The target was a DUF3551 domain-containing protein from Tardiphaga sp., with the sequence: MKYRLNYLWAIIAVVVSSSSAFADITYNNPRVNNRPVDWCLNPAVQCGRPAADRFCEIAHAGTAVRFHGQRSAVATLILSNKQMCTLNRFDHCDRFDKIVCSATRFD

The starting binder was a nanobody (VHH) of 113 residues: QVQLQESGGGLVQPGGSLRLSCAASGTTLSGNVLGWYRQAPGKERELVASIIEVDSIGYAESVEGRFTISRDNVKNTLYLQMNSLKPEDTAMYYCRDFTTKSWGQGTQVTVSS

Predicted structure:
């Protein structure tokens, strides 16, 4: 009869109980003023998170937890000043195809 | 004075559908940032769907693909179409107008066999 000696210094599975549920809110192809949201908060600067956070603020949905960008086929709206990024053969506009906002209790 | 009034709640079986309405007076919903919250017993209110102007619609992961938010600007009414309802969707549902900072009184949705 073989004995197995198990040194179980117990790895206790921690059950995380939360008194609150937070639901992230997903915006696919987000738009403001019927225009795709530009990847940058200001022209060519503060790109990605700063622009995504501004969108979530407008949506009353906290801050961005995830986001994804892509090349835009059309002009985009720069959220800081409401100016448009315009397309030409030397310049491109990038947009969000997804922003996930933290669904907090902020109103 | 802004008033929001929800209706359309009720008792349904799992897999069923309900359409909630939120009629507004004292404000025009067009162009406002609007949402639906829900609050289950013993839990805090949580945002489940929002609409920004015409084009930006967001959903909580737990309802995406099953719930649809929409607005009828002629009737000045916000809607939540709820399909494939689950017991976990049981809650009081509230309309929120973020622009005017107004709440509705709520409508109860109960999903039970």
């Amino acid at each position: 009869m073989k004995y197995r000696l198990n040194y179980l210094w117990a790895i206790i599975a921690v059950v995380v109980s939360s008194s609150s549920a937070f639901a992230d809110i997903t915006y696919n192809n987000p738009r403001v003023n019927n225009r795709p949201v530009d990847w940058c908060l200001n022209p060519a600067v503060q790109c990605g998170r700063p622009a995504a956070d501004r969108f979530c603020e407008i949506a009353h949905a906290g801050t961005a937890v995830r986001f994804h960008g892509q090349r835009s086929a059309v002009a985009t709206l720069i959220l800081s000043n409401k100016q448009m990024c315009t397309l030409n053969r030397f310049d491109h506009c990038d947009r969000f195809d997804k922003i996930v906002c933290s669904a907090t209790r902020f109103d | 004075q802004v008033q929001l009034q929800e209706s359309g709640g009720g008792l349904v079986q799992p897999g069923g559908s309900l359409r909630l309405s939120c009629a507004a007076s004292g404000t025009t919903l067009s162009g406002n940032v609007l949402g639906w919250y829900r609050q289950a017993p013993g839990k805090e209110r949580e945002l489940v769907a929002s609409i920004i102007e015409v084009d930006s619609i967001g959903y909580a992961e737990s309802v995406e693909g099953r719930f649809t938010i929409s607005r009828d600007n002629v009737k000045n009414t916000l809607y939540l179409q709820m399909n494939s309802l689950k017991p976990e969707d049981t809650a009081m549902y509230y309309c929120r107008d973020f622009t005017t900072k107004s709440w509705g009184q709520g409508t109860q949705v109960t999903v039970s066999s």

Residues are numbered sequentially along each chain, not by an antibody scheme. The site on the target comprised a strand (I25 to N28), the following loop (P30 to N33), a helix bearing F55, I58 and A59, the adjacent H60, and the C-terminal tail. The nanobody's CDR2, including positions 50 to 59, lay against the strand, loop and helix. Binder V33 in CDR1 touched target A59 and H60, while binder R96 in CDR3 and E44 in the framework formed salt bridges with target D107 and R105, respectively. All structures and binding outcomes described here were computed, not measured.

Each variant was made from the best design so far and compared with it. The first, I52Y, replaced a CDR2 isoleucine that rested against target Y27, F55 and A59. Predicted affinity was lower, and the starting design was retained. The tyrosine touched target V32 and I58 instead, and binder E44 lost its packing against target R105. The ring was probably too large for the hydrophobic spot that isoleucine had occupied.

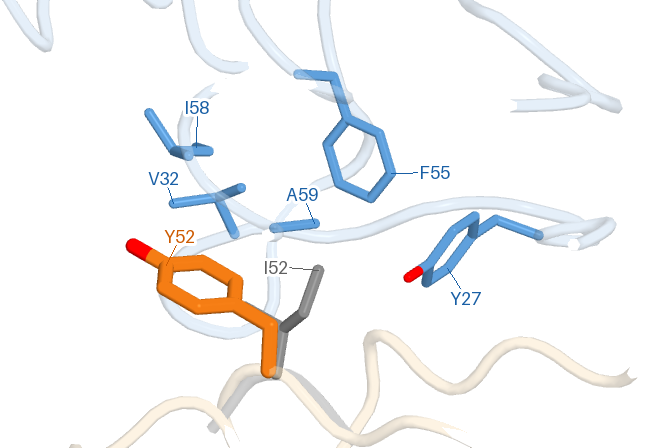
I52Y near target Y27, V32, F55, I58 and A59, with the old side chain in gray, the new one in orange and target residues in blue. Here and below, any dashes link polar atoms that lie close in one sampled model; the text goes by what most predictions agree on, which may be fewer bonds.

In CDR3, F98N changed a phenylalanine that lay against target H60. This was predicted to be helpful, and the variant became the best design so far. Asparagine still touched H60, and binder S50 gained packing against target Y27, although binder E44 and S56 lost theirs against target R105 and F55. A smaller, polar residue may better suit the surroundings of target H60 and D107.

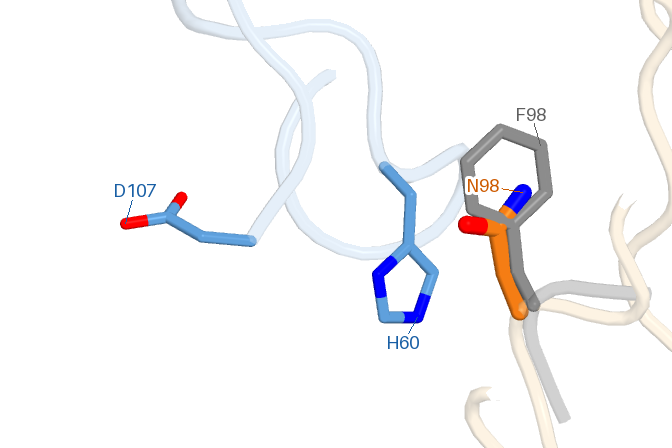
F98N beside target H60 and D107.

G58Q added a side chain to a CDR2 glycine that only grazed target I25, T26 and Y27. Predicted affinity was far lower, and glycine was kept. The complex could not be modelled with confidence, possibly because a side chain here obstructs the close approach to the target strand.

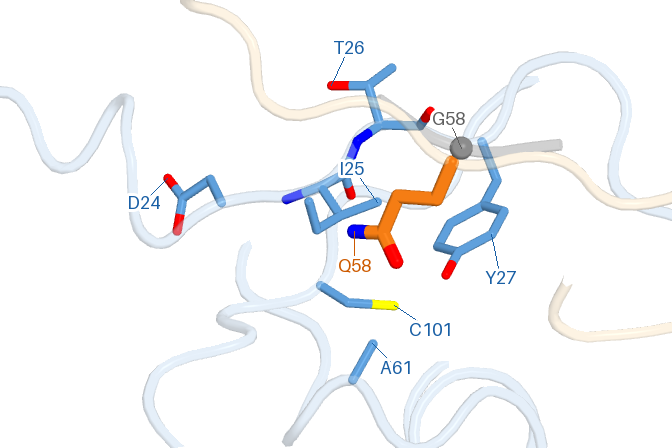
G58Q laid onto the earlier design's pose, near target D24 to Y27, A61 and C101.

The same glycine, in light contact with the target strand, was next changed by G58P. The mutation was predicted to be very harmful and was dropped. No reliable binding arrangement emerged. Proline adds bulk and restricts the backbone, and either effect could have disturbed the fit.

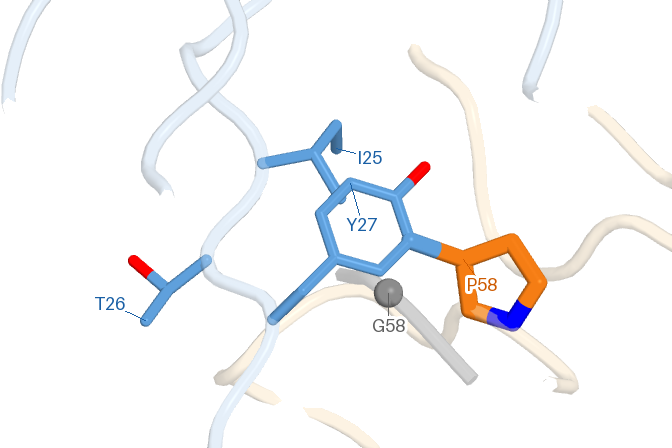
G58P with target I25, T26 and Y27.

S50Y replaced a CDR2 serine that both hydrogen-bonded to target Y27 and sat against it. The variant had far lower predicted affinity and was set aside. Its placement on the target was uncertain. Tyrosine retains a hydroxyl but holds it much farther from the backbone, on a ring that probably lacked room.

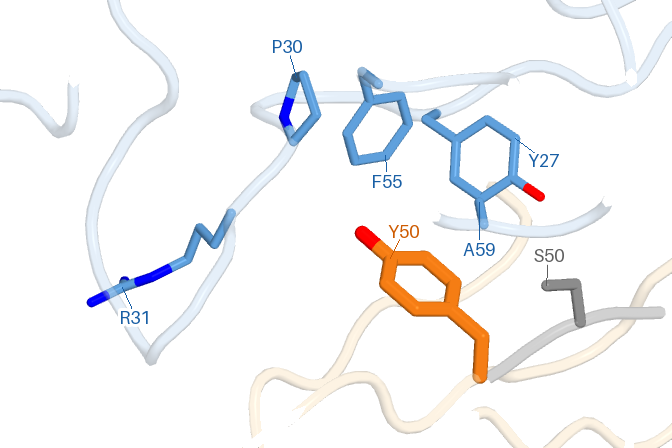
S50Y among target Y27, P30, R31, F55 and A59.

S56L altered another CDR2 serine, which made a hydrogen bond to the backbone of target R31. Predicted affinity fell sharply, so serine stayed. No dependable model of the complex was obtained, but the leucine side chain cannot form that bond and may also have been too large.

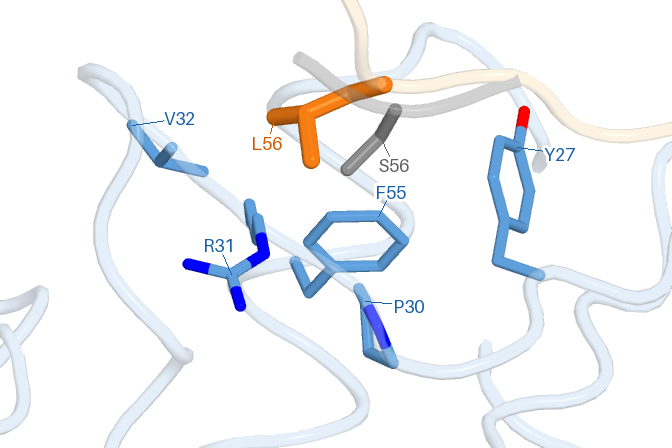
S56L superimposed on the earlier design's pose, with target Y27, P30, R31, V32 and F55.

S56N exchanged the same serine, the partner of the target R31 backbone, for an amide. It was predicted to be very harmful and was not kept. Asparagine preserved the hydrogen bond and added packing against target R31 and F55, so the contacts did not explain the loss. One possibility is that the larger group fitted only with strain.

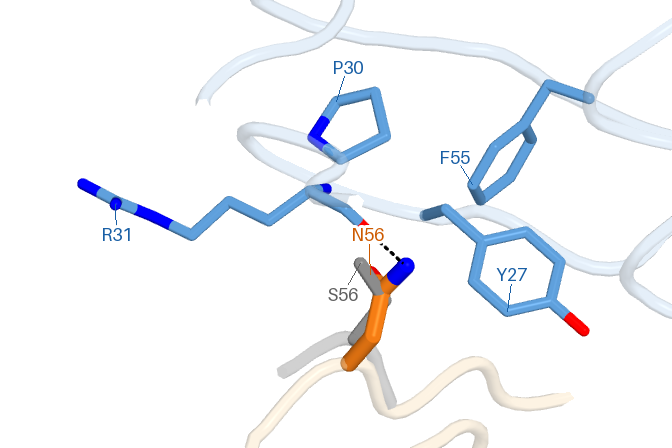
S56N with target Y27, P30, R31 and F55.

G58L placed a hydrophobic side chain on the glycine that skirted target I25 to Y27. Predicted affinity was much lower, and the mutation was discarded. The binder could not be placed reliably. Since glutamine, proline and leucine behaved alike, the position probably needed the small size or backbone freedom of glycine.

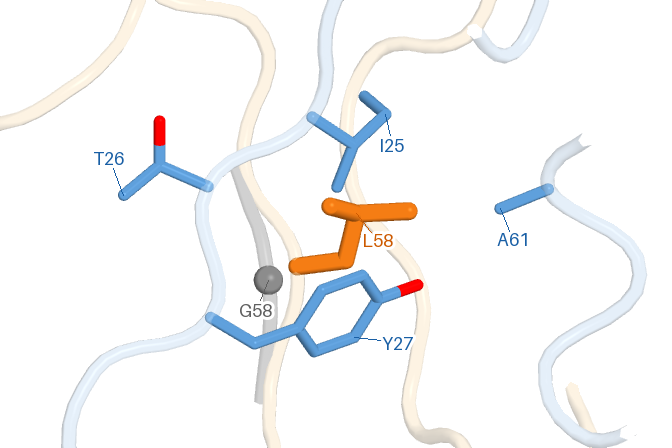
G58L laid onto the earlier design's pose, beside target I25, T26, Y27 and A61.

Y59Q changed a CDR2 tyrosine whose backbone was hydrogen-bonded to that of target T26. The prediction was for far lower affinity, and tyrosine was retained. The backbone bond survived, but binder E61 now lay close to target D24. Repulsion between these acids may have contributed, as may the loss of a ring that could have supported the binder's strand.

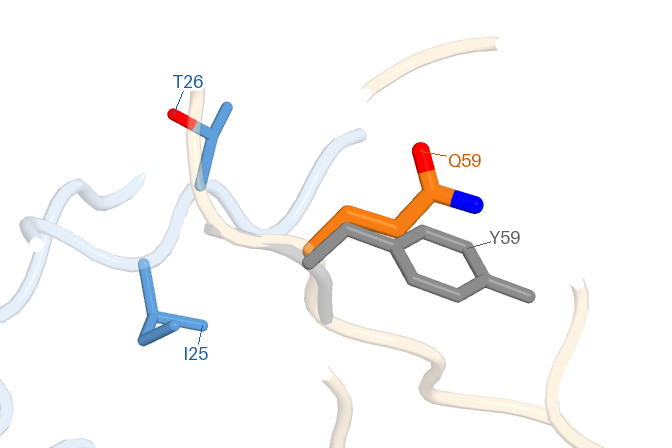
Y59Q next to target I25 and T26.

I52P put proline in place of the isoleucine contacting target Y27, F55 and A59. This was predicted to be strongly harmful and was not carried forward. There was no trustworthy model of the bound variant. Proline, which lacks a backbone NH, may have distorted CDR2 while also removing useful hydrophobic contact.

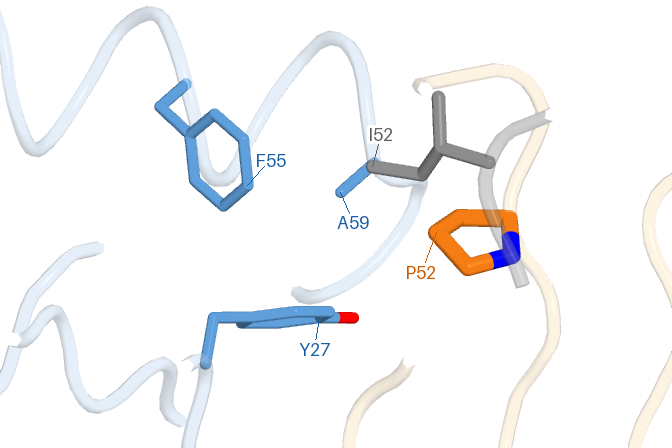
I52P with target Y27, F55 and A59.

S56T added a methyl group to the serine bonded to the target R31 backbone. Predicted affinity was higher, and the mutation joined F98N in the best design so far. Threonine kept the hydrogen bond and also nestled against target P30 and F55. Unlike leucine or asparagine, it holds a hydroxyl at the same reach as serine, which probably let it add packing without upsetting the bond.

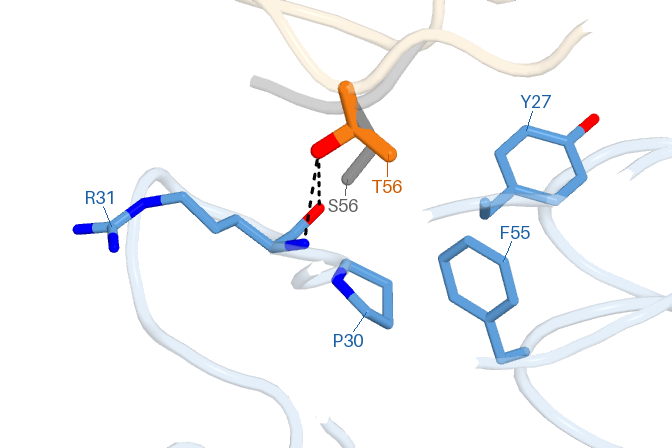
S56T beside target Y27, P30, R31 and F55.

N98H replaced the CDR3 asparagine that touched target H60. The variant showed lower predicted affinity, so asparagine remained. Histidine touched the same residue, and the contacts gave no clear reason for the difference. Taken with the result for phenylalanine, this suggested that a compact amide suited the position better than an aromatic ring.

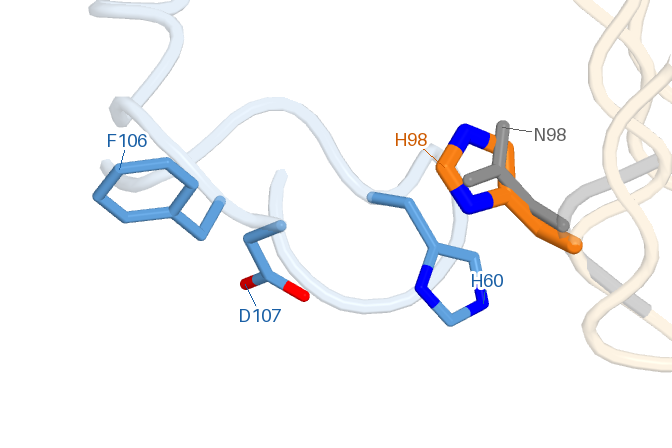
N98H near target H60, F106 and D107.

S50V substituted valine for the serine that leaned on target Y27 and hydrogen-bonded to it. The mutation was predicted to be very harmful and was rejected. Valine touched target Y27 and H60 without the hydrogen bond. Elsewhere, binder V33 and N98 lost contact with target H60, and binder I52 with target Y27, while binder L47 and K101 reached target H60 and D107, respectively. The small serine and its bond therefore seemed to help seat the surrounding interface.

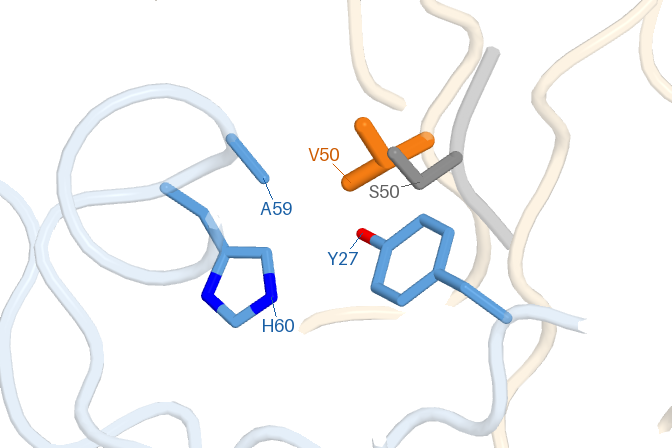
S50V with target Y27, A59 and H60.

I52V removed one carbon from the isoleucine lying against target Y27, F55 and A59. Predicted affinity rose, making this variant, which also carried F98N and S56T, the best design so far. Valine kept the same partners, and the salt bridge between binder R96 and target D107, present at the start but since lapsed, was regained. A shorter branched side chain may have allowed the binder to settle more comfortably while still covering the hydrophobic patch.

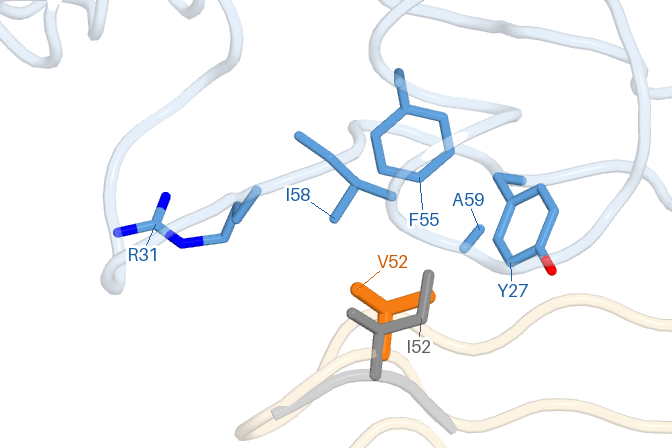
I52V among target Y27, R31, F55, I58 and A59.

I57P changed a CDR2 isoleucine that had only glancing contact with target T26, Y27 and N28. Predicted affinity was far lower, and isoleucine was kept. Proline still brushed target T26 and Y27, and binder E64 gained a hydrogen bond to target N28. These small changes did not account for the result, which more likely reflected an effect on the CDR2 backbone.

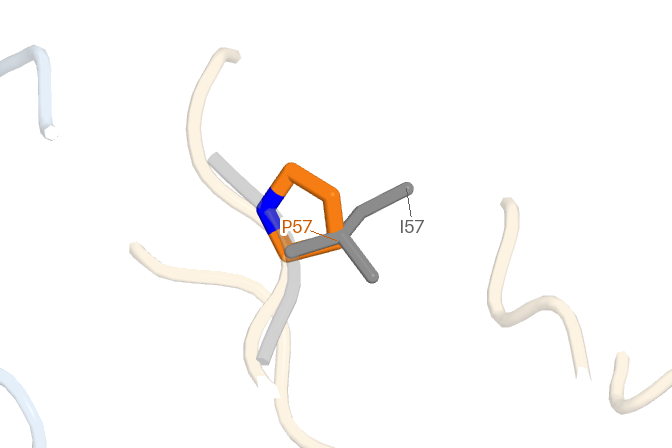
Close-up of I57P in the binder.

E53S shortened a CDR2 glutamate that lay along target V32 and hydrogen-bonded to the backbone of target N33. It was predicted to be harmful, and glutamate stayed. Serine bonded to the backbone of target R31 instead and made neither original contact, suggesting that the longer side chain was needed to reach that part of the loop.

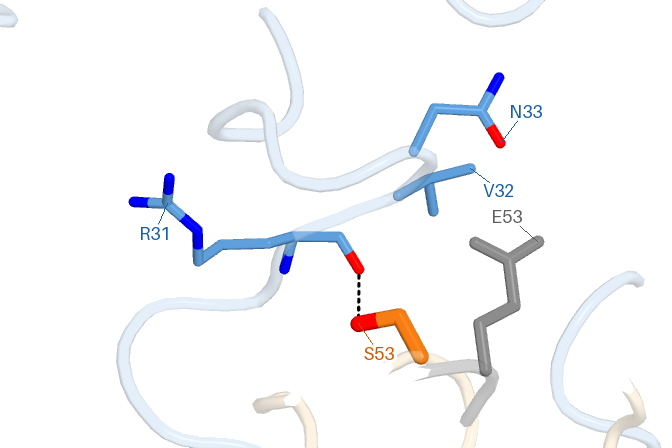
E53S beside target R31, V32 and N33.

T56Q replaced the threonine, which by then touched target Y27, P30 and F55 and bonded to the target R31 backbone. Predicted affinity dropped steeply, and threonine was retained. Glutamine kept those contacts and added a hydrogen bond to the backbone of target N28, but binder V52 lost target F55, and the salt bridge from binder R96 to target D107 broke. The longer side chain may have gained its local bond by displacing other parts of the interface.

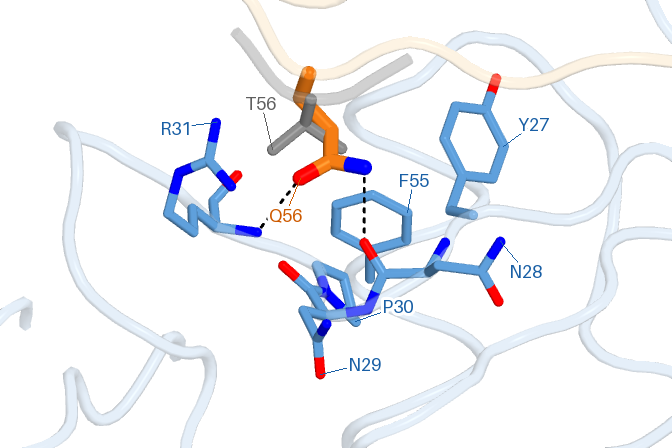
T56Q with target Y27 to R31 and F55.

The best design overall combined I52V, S56T and F98N, with far higher predicted affinity than the starting nanobody and a confidently modelled interface. Its sequence was: QVQLQESGGGLVQPGGSLRLSCAASGTTLSGNVLGWYRQAPGKERELVASIVEVDTIGYAESVEGRFTISRDNVKNTLYLQMNSLKPEDTAMYYCRDNTTKSWGQGTQVTVSS

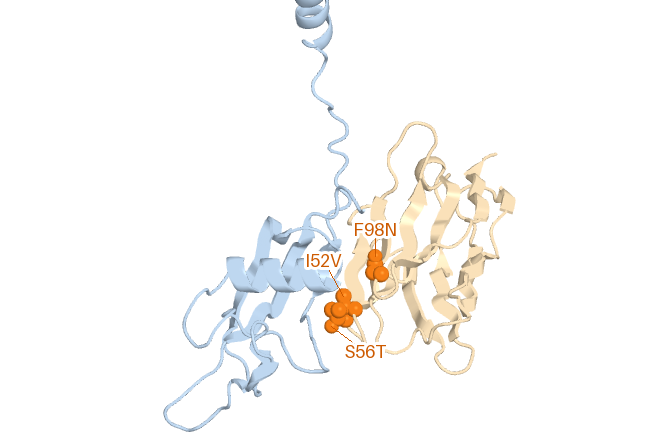
The whole final complex, with the target in pale blue, the binder in pale orange and side chains that differ from the start as orange spheres.

Against this target, the predictions favored a closely fitting CDR2 with compact side chains around target Y27, F55 and A59. On the binder, this meant serine at 50 to hydrogen-bond to target Y27, valine at 52 to cover the hydrophobic patch, and threonine at 56 to combine packing with a bond to the target R31 backbone. They also favored the reach of glutamate at 53, glycine at 58 and tyrosine at 59 beside the target strand, and asparagine over a ring at 98, next to target H60.

The final model drew further support from binder V33 against target A59 and H60, binder L47 against target I25, and binder Y37, R96 and W103 around target F106, with R96 also paired to target D107. These binder positions were not varied, so their preferences remained untested.

The predictions disfavored proline at binder positions 52, 57 and 58, every replacement tried at 50 and 58, a bulky ring at 52, and side chains longer than threonine at 56. Extra contacts alone were a poor guide, since asparagine and glutamine at 56 both added some while greatly lowering predicted affinity. Within CDR2, the predicted gains came from keeping a residue's chemistry and adjusting its size by a single carbon.